# Nanobody interface edits against a Vibrio DNA-J related domain-containing protein

Target sequence: MTGSTECEVKSHRQADNPLLWSVLHLIENNVDGLKIHTLASQLADAGLIPSLDESPEKDLFKRNFLLMNALYQLQELLIPEKWLQVEAMNIQLFSYRSGENAIDKNNPLREYYLDWSHYEADTGEVKRLYG

Starting nanobody (VHH): QVQLQESGGGLVQPGGSLRLSCAASGLTFSTSPMGWFRQAPGKEREFVAMISSSGSLTDYADSVKGRFTISRDNGKNTVYLQMDSLKPEDTAVYYCAAFKNPYTFSGKRENFGSWGQGTQVTVSS

Co-folded model of the target and the binder:
């Protein structure tokens, strides 16, 4: 089967995540992997994340949500050609599947961050989560 | 600085195929997302396809999904557009384009800063 038809049929906008391609760019250029907070700080240093909320706590929650959402979306979008490990201490892209980089459909963090209903609804919970 | 040169255009019958190539010179090709746009006579330049720097992610205009395939070979600094099942409405000048800022990604024309001179594709019986 040629790759043209299957790639296009599955390529859809599940939601507009402004960081999707920026996150992909950074992980592709860091072949030895990144920690999640290093990736977040690189996006911020590049000026890629505008102010998302007037409240600093809500802004931080929204930034984290967009980043995690982008990572989990990329996991699905990149297979079977690339396999993205998403761990707090290692965000790394592989050309081969392993137990550590395979998609875990039962991962509650993955389920949470792929559900856009949490982006606005749970922003008010930021103080409980961070502090 | 990226310099882009398209080739592979021509006259083809409806239902036919063409493969466009875009040779790039510039230090940032392997770190630059690339795209194809087209402009029919009397119309605005419109987005056709784009591809991430490694080729791992692609996106297409709805009008070409399933018929066109963008790809790249970073070893040759070249991006390709395979066009199958061509229709008369695909007649246009096709432009290769590079993003202004590798961190700002969308298919909007304003996000592309380097353009080729274009190659004519004519689909006519």
């Amino acid at each position: 089967m040629t790759g043209s038809t299957e790639c296009e049929v599955k390529s859809h906008r599940q939601a507009d995540n402004p960081l999707l391609w920026s996150v992909l760019h950074l992980i592709e250029n860091n072949v030895d992997g990144l920690k999640i907070h290093t990736l977040a700080s690189q996006l911020a240093d590049a000026g890629l994340i505008p102010s998302l909320d007037e409240s600093p706590e809500k802004d931080l929650f929204k930034r984290n949500f967009l980043l995690m959402n982008a990572l989990y979306q990329l996991q699905e979008l990149l297979i079977p050609e690339k396999w993205l490990q998403v761990e707090a201490m290692n965000i790394q892209l592989f050309s081969y599947r392993s137990g550590e980089n395979a998609i875990d459909k039962n991962n509650p963090l993955r389920e949470y961050y792929l559900d856009w209903s949490h982006y606005e609804a749970d922003t008010g919970e930021v103080k409980r989560l961070y502090g | 600085q990226v310099q882009l040169q398209e080739s592979g255009g021509g006259l083809v019958q409806p239902g036919g195929s063409l493969r466009l190539s875009c040779a790039a010179s510039g230090l940032t090709f392997s770190t630059s997302p690339m795209g194809w746009f087209r402009q029919a006579p009397g119309k605005e330049r419109e987005f056709v396809a784009m591809i991430s720097s490694s080729g791992s992610l692609t996106d297409y205009a709805d009008s070409v999904k399933g018929r066109f395939t963008i790809s790249r070979d970073n070893g040759k600094n070249t991006v390709y557009l395979q066009m199958d099942s061509l229709k008369p409405e695909d007649t246009a000048v096709y432009y290769c384009a590079a993003f202004k800022n590798p961190y700002t990604f969308s298919g909007k024309r304003e996000n592309f800063g380097s353009w080729g001179q274009g190659t004519q594709v004519t689909v006519s019986s």

## The site

The site on this Vibrio protein was mostly helical, with a hydrophobic patch around W21 and L24 next to the polar H25, E28 and N29. In the starting binder's CDR2, M50, S52 and L57 rested against target W21, while S53, S54 and S56 hydrogen-bonded to target E28. From CDR3, F105 also met W21, and Y103 lay against target H25, L26 and L48, with a backbone hydrogen bond to S22.

Residues are numbered sequentially along each chain, not by an antibody scheme. All structures and binding effects described here were computed, and none was measured in an experiment.

## The loops around target W21 and H25

The mutant S52→D + F105→Y was predicted to impair binding relative to the starting design. Both original residues had contacted target W21, and the mutant could not be placed reliably. Added charge or polarity may suit that indole poorly, though neither edit was tested alone.

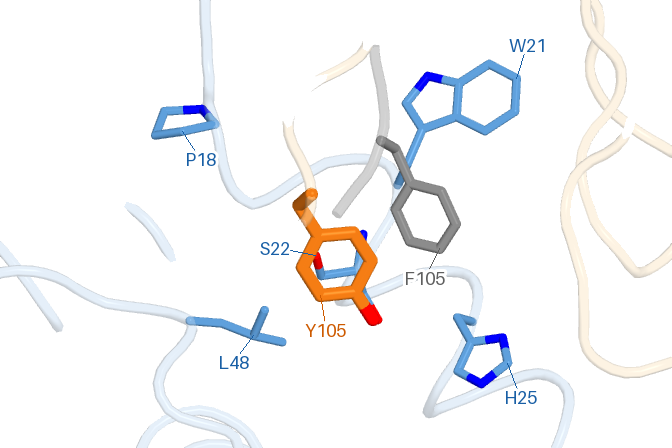
F105→Y is shown near target W21, S22 and H25, with the old side chain gray, the new one orange and target residues blue. Here and below, any dashes link polar atoms that lie close in one sampled model; the text goes by what most predictions agree on, which may be fewer bonds.

L57→I + T58→I was expected to reduce affinity, so the starting design remained the current lead. Binder L57 had nestled among target W21, L24 and L77, whereas T58 only grazed W21. No dependable pose emerged. Isoleucine branches closer to the backbone than leucine and may have fitted the patch less well, but either edit could have been responsible.

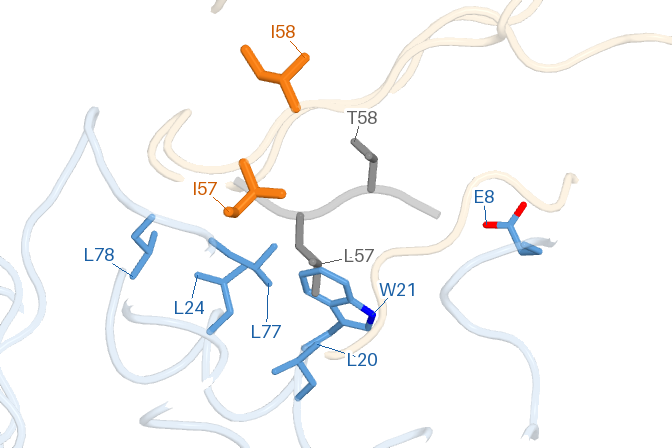
L57→I + T58→I is shown with target W21, L24, L77 and L78.

T31→S + P102→K was predicted to improve binding and became the current lead. In CDR1, T31 had brushed target H25 and N29, and S31 brushed only H25. Binder position 102 stayed in marginal contact with H25. The pose shifted, but these light contacts did not explain the gain.

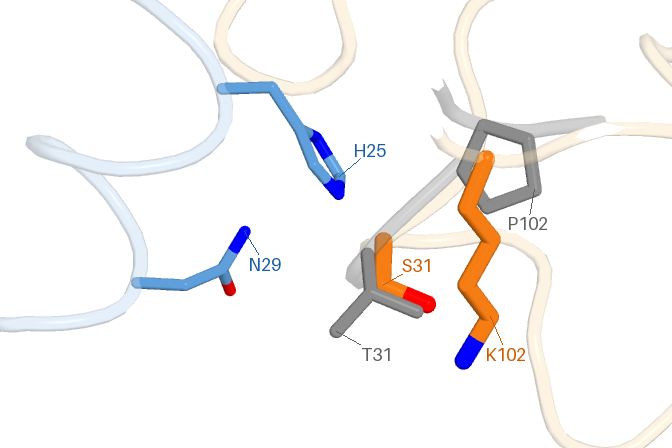
T31→S + P102→K is shown beside target H25 and N29.

With S52→R, affinity was expected to be greatly reduced. The small serine had sat against target W21, and the arginine mutant had no credible placement. A long, charged side chain probably lacked room there.

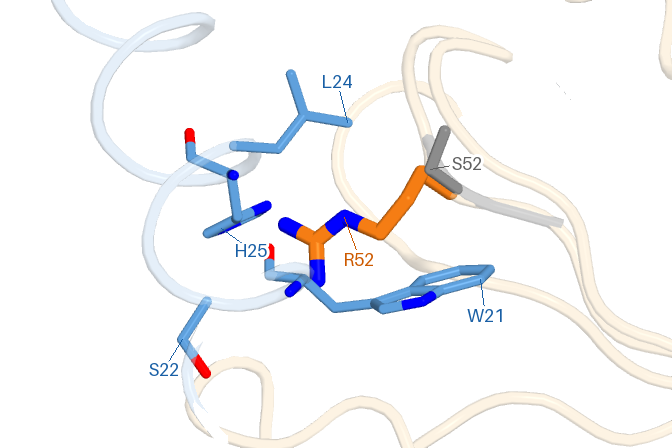
S52→R is overlaid on the earlier pose near target W21, L24 and H25.

S31→D + S52→L was predicted to impair binding severely. Binder S31 had only skimmed target H25, S52 had contacted W21, and the new arrangement was uncertain. Acidic, basic and hydrophobic replacements at 52 had now all appeared in poorer mutants, suggesting a size limit, although only arginine was tested alone.

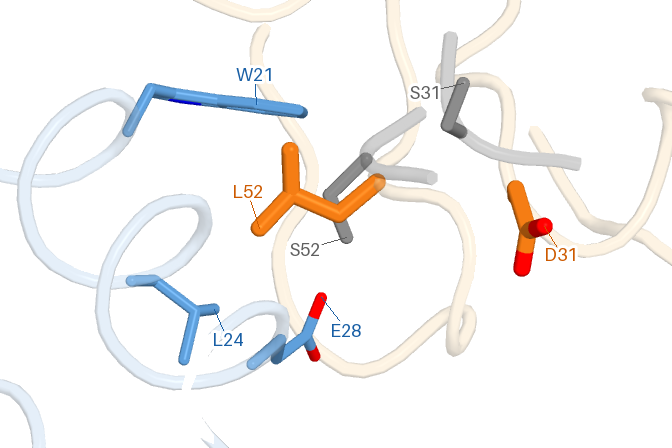
S31→D + S52→L is shown with target W21, L24 and E28.

## The CDR2 turn and the far end of CDR3

S56→G + S106→F was expected to reduce affinity and was not kept. At binder position 56, faint contacts with target E28, L78 and K82 gave way to equally faint ones with L77, L78 and E81. F106 reached target P18, where serine had had no stable partner. The added packing evidently did not offset some other cost, which the contacts left unclear.

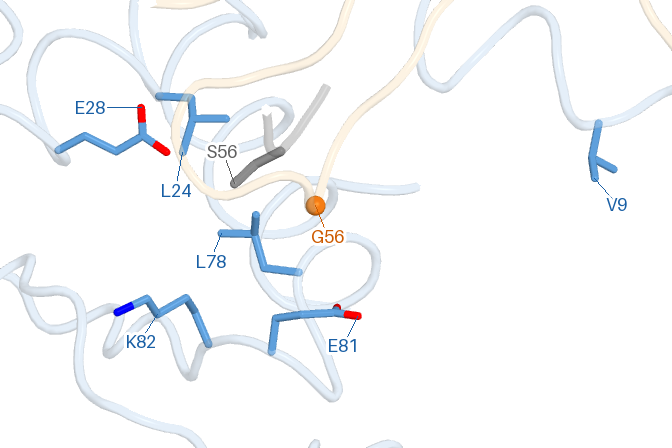
S56→G is shown among target E28, L78, E81 and K82.

S54→G + K108→S was expected to enhance affinity, and both edits were carried forward. Binder G54 hydrogen-bonded to target E28 through its backbone, and E28 gained further bonds from binder S52 and the backbones of S53 and G55. Position 108 had no lasting target contact before or after. Meanwhile, binder Y103 lost its backbone bond to target S22 and its packing against L26 and A46. Glycine allows backbone angles that are difficult for serine, so it may have let the turn point its amide groups at the carboxylate.

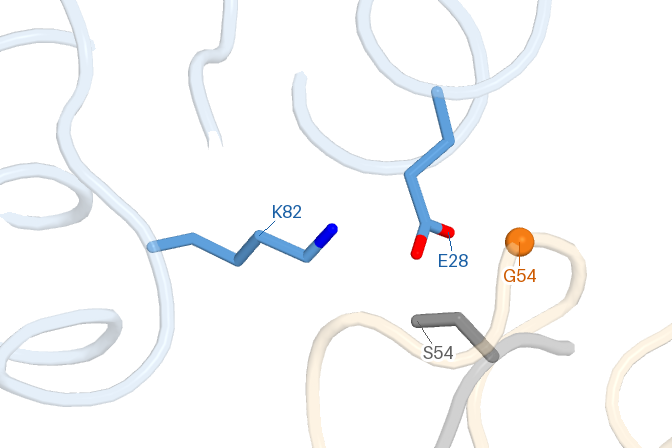
S54→G is shown with target E28 and K82.

## The loops around target H25 and N29

S31→Y was predicted to improve binding, making this mutant the current lead. Serine had hardly reached target H25, whereas tyrosine lay against N29, and the pose moved. The larger ring plausibly bridged a gap between CDR1 and the helix.

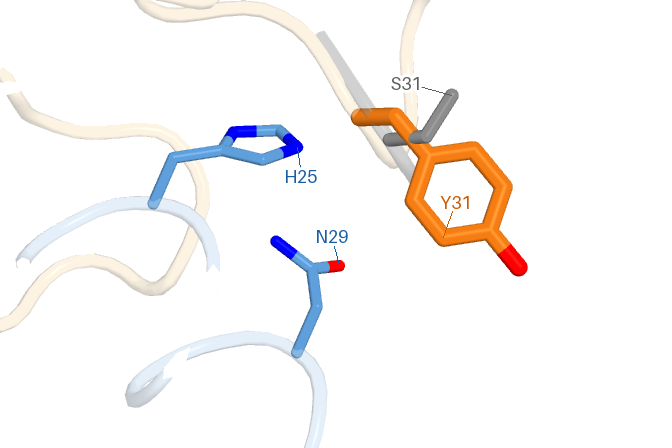
S31→Y is shown beside target H25 and N29.

For K102→Q, the prediction was sharply impaired binding. Lysine had leaned on target H25, but in a shifted pose glutamine contacted target D16 and formed backbone hydrogen bonds with D16 and N17. Binder Y31 picked up H25, yet S53 lost its bond to target N29 and its backbone bond to E28, and Y103 came away from S22. The new loop contacts appeared to be a poor exchange for those on the helix.

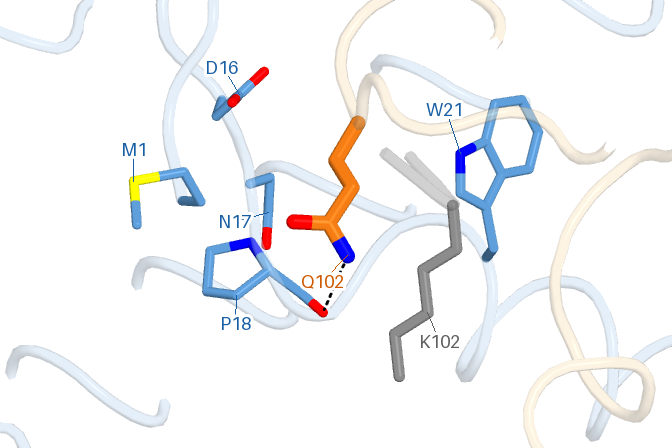
K102→Q is shown near target D16, N17 and P18, with the old binder overlaid on the new pose.

S53→A was expected to reduce affinity greatly. Binder S53 had hydrogen-bonded to target H25, E28 and N29, and the mutant gave no trustworthy pose. Alanine differs only in lacking the hydroxyl, which suggests that this group anchored CDR2 to the polar patch.

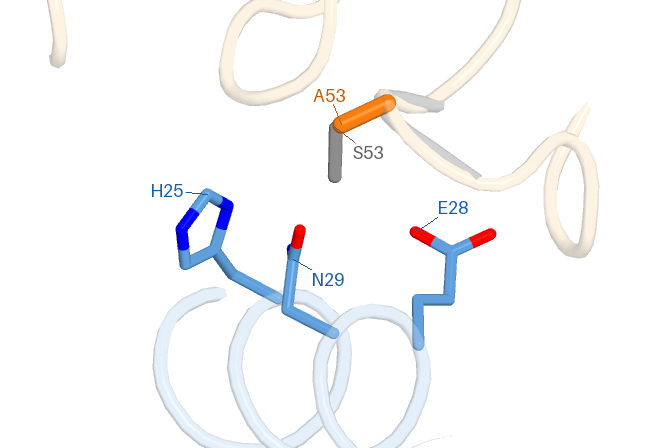
S53→A is overlaid on the earlier pose beside target H25, E28 and N29.

Y103→W left predicted binding essentially unchanged, and tyrosine was retained. Tryptophan kept the contacts with target S22, H25 and L48 and added L26 and A46. This surface seemed to accept either aromatic ring without rewarding the wider coverage.

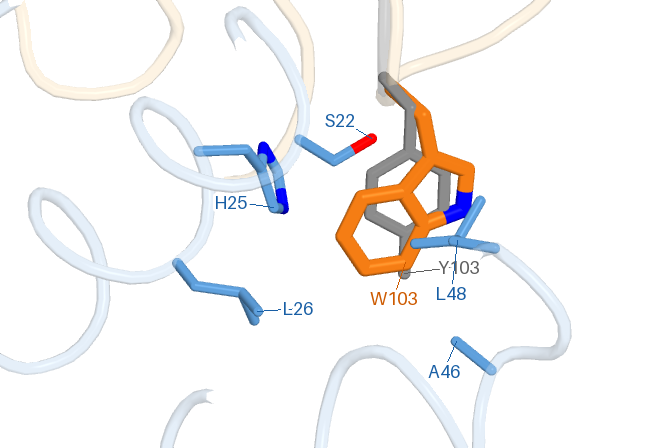
Y103→W is shown against target S22, H25, L26, A46 and L48.

## Target E28 and the neighbouring hydrophobic surfaces

S52→R + G55→K was predicted to impair binding heavily. Binder S52 and the G55 backbone had both bonded to target E28, and the mutant could not be positioned with confidence. Positive charges might seem natural partners for glutamate, but these long side chains probably disrupted the compact turn that already held it.

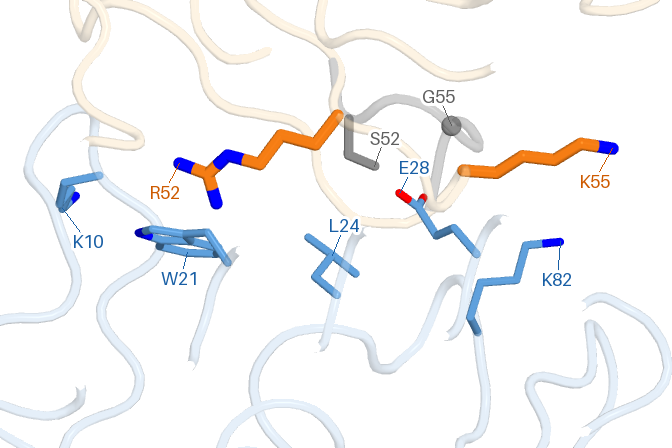
S52→R + G55→K is overlaid on the earlier pose near target W21, E28 and K82.

The reversion G54→S was expected to reduce affinity steeply. Glycine had offered target E28 a backbone hydrogen bond, and restoring serine left the pose unresolved. This supported G54 as the useful part of the earlier S54→G + K108→S pair. Serine had bonded to E28 in the starting design, so the strong need for glycine may have been specific to the rearranged interface.

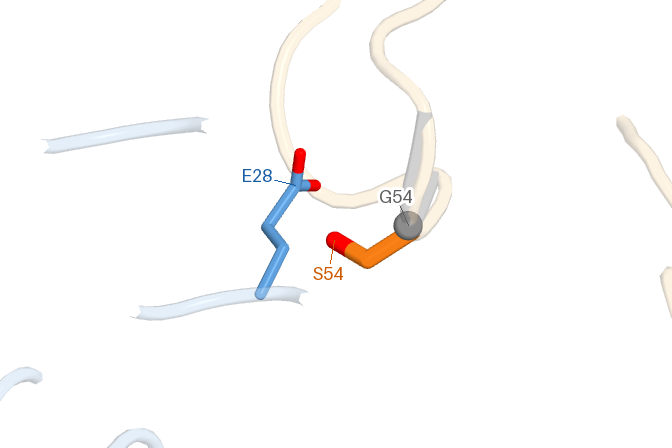
G54→S is overlaid on the earlier pose next to target E28.

With L57→V, binding was predicted to be severely impaired. Leucine had spanned target W21, L24 and L78, and no reliable complex was obtained with valine. Valine is shorter and, like the isoleucine tried earlier, branches near the backbone, so leucine's shape probably mattered as well as its hydrophobicity.

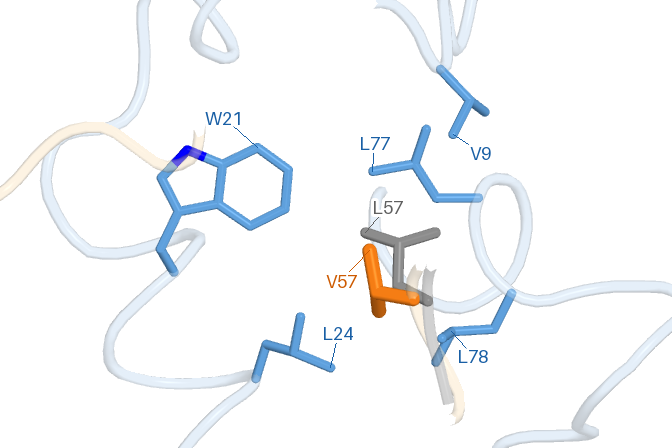
L57→V is overlaid on the earlier pose among target W21, L24, L77 and L78.

G54→S + Y103→L was expected to reduce affinity by a wide margin. Binder G54 had bonded to target E28, and Y103 had covered S22, H25 and L48, but the mutant's contacts could not be established. Because G54→S alone had been very damaging in the predictions, this said little about leucine at 103.

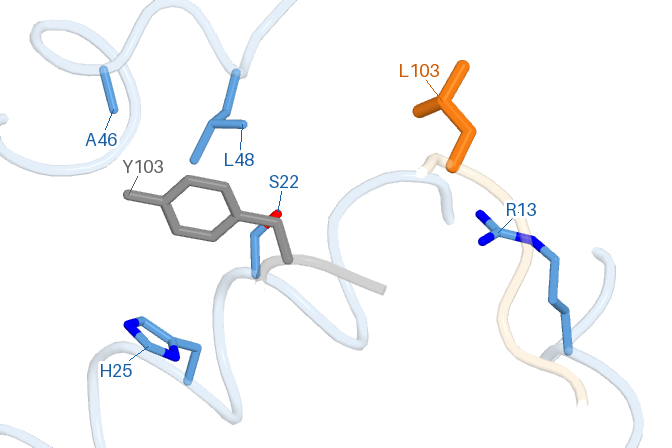
Y103→L is overlaid on the earlier pose near target S22, H25 and L48.

## The whole interface

The best design carried T31→Y + S54→G + P102→K + K108→S, having reached Y31 by way of serine. Together these edits were predicted to improve binding greatly over the start, although the modelled interface was only moderately confident.

Final sequence: QVQLQESGGGLVQPGGSLRLSCAASGLTFSYSPMGWFRQAPGKEREFVAMISSGGSLTDYADSVKGRFTISRDNGKNTVYLQMDSLKPEDTAVYYCAAFKNKYTFSGSRENFGSWGQGTQVTVSS

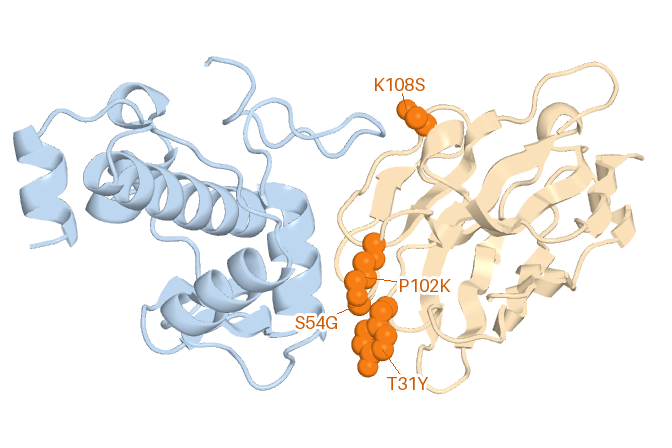
The final complex is shown with the target pale blue, the binder pale orange and side chains that differ from the start as orange spheres.

The predictions favored a compact CDR2 turn, binder S52 to S56, surrounding target E28 with hydroxyl and backbone hydrogen bonds. That meant a small serine at 52, a serine at 53 that also reached target H25 and N29, and glycine at 54. Binder G55 and S56 joined this network, though neither was edited alone.

Around the turn, the predictions favored leucine at 57 for target W21, L24 and L78, tyrosine at 31 for N29, and lysine over glutamine at 102 beside H25. Either tyrosine or tryptophan served at 103, while binder F105 stayed against target W21. They disfavored bulky or charged residues in the turn, loss of the S53 hydroxyl, side chains branched near the backbone at 57, and new peripheral contacts gained at the expense of those with target E28 and N29.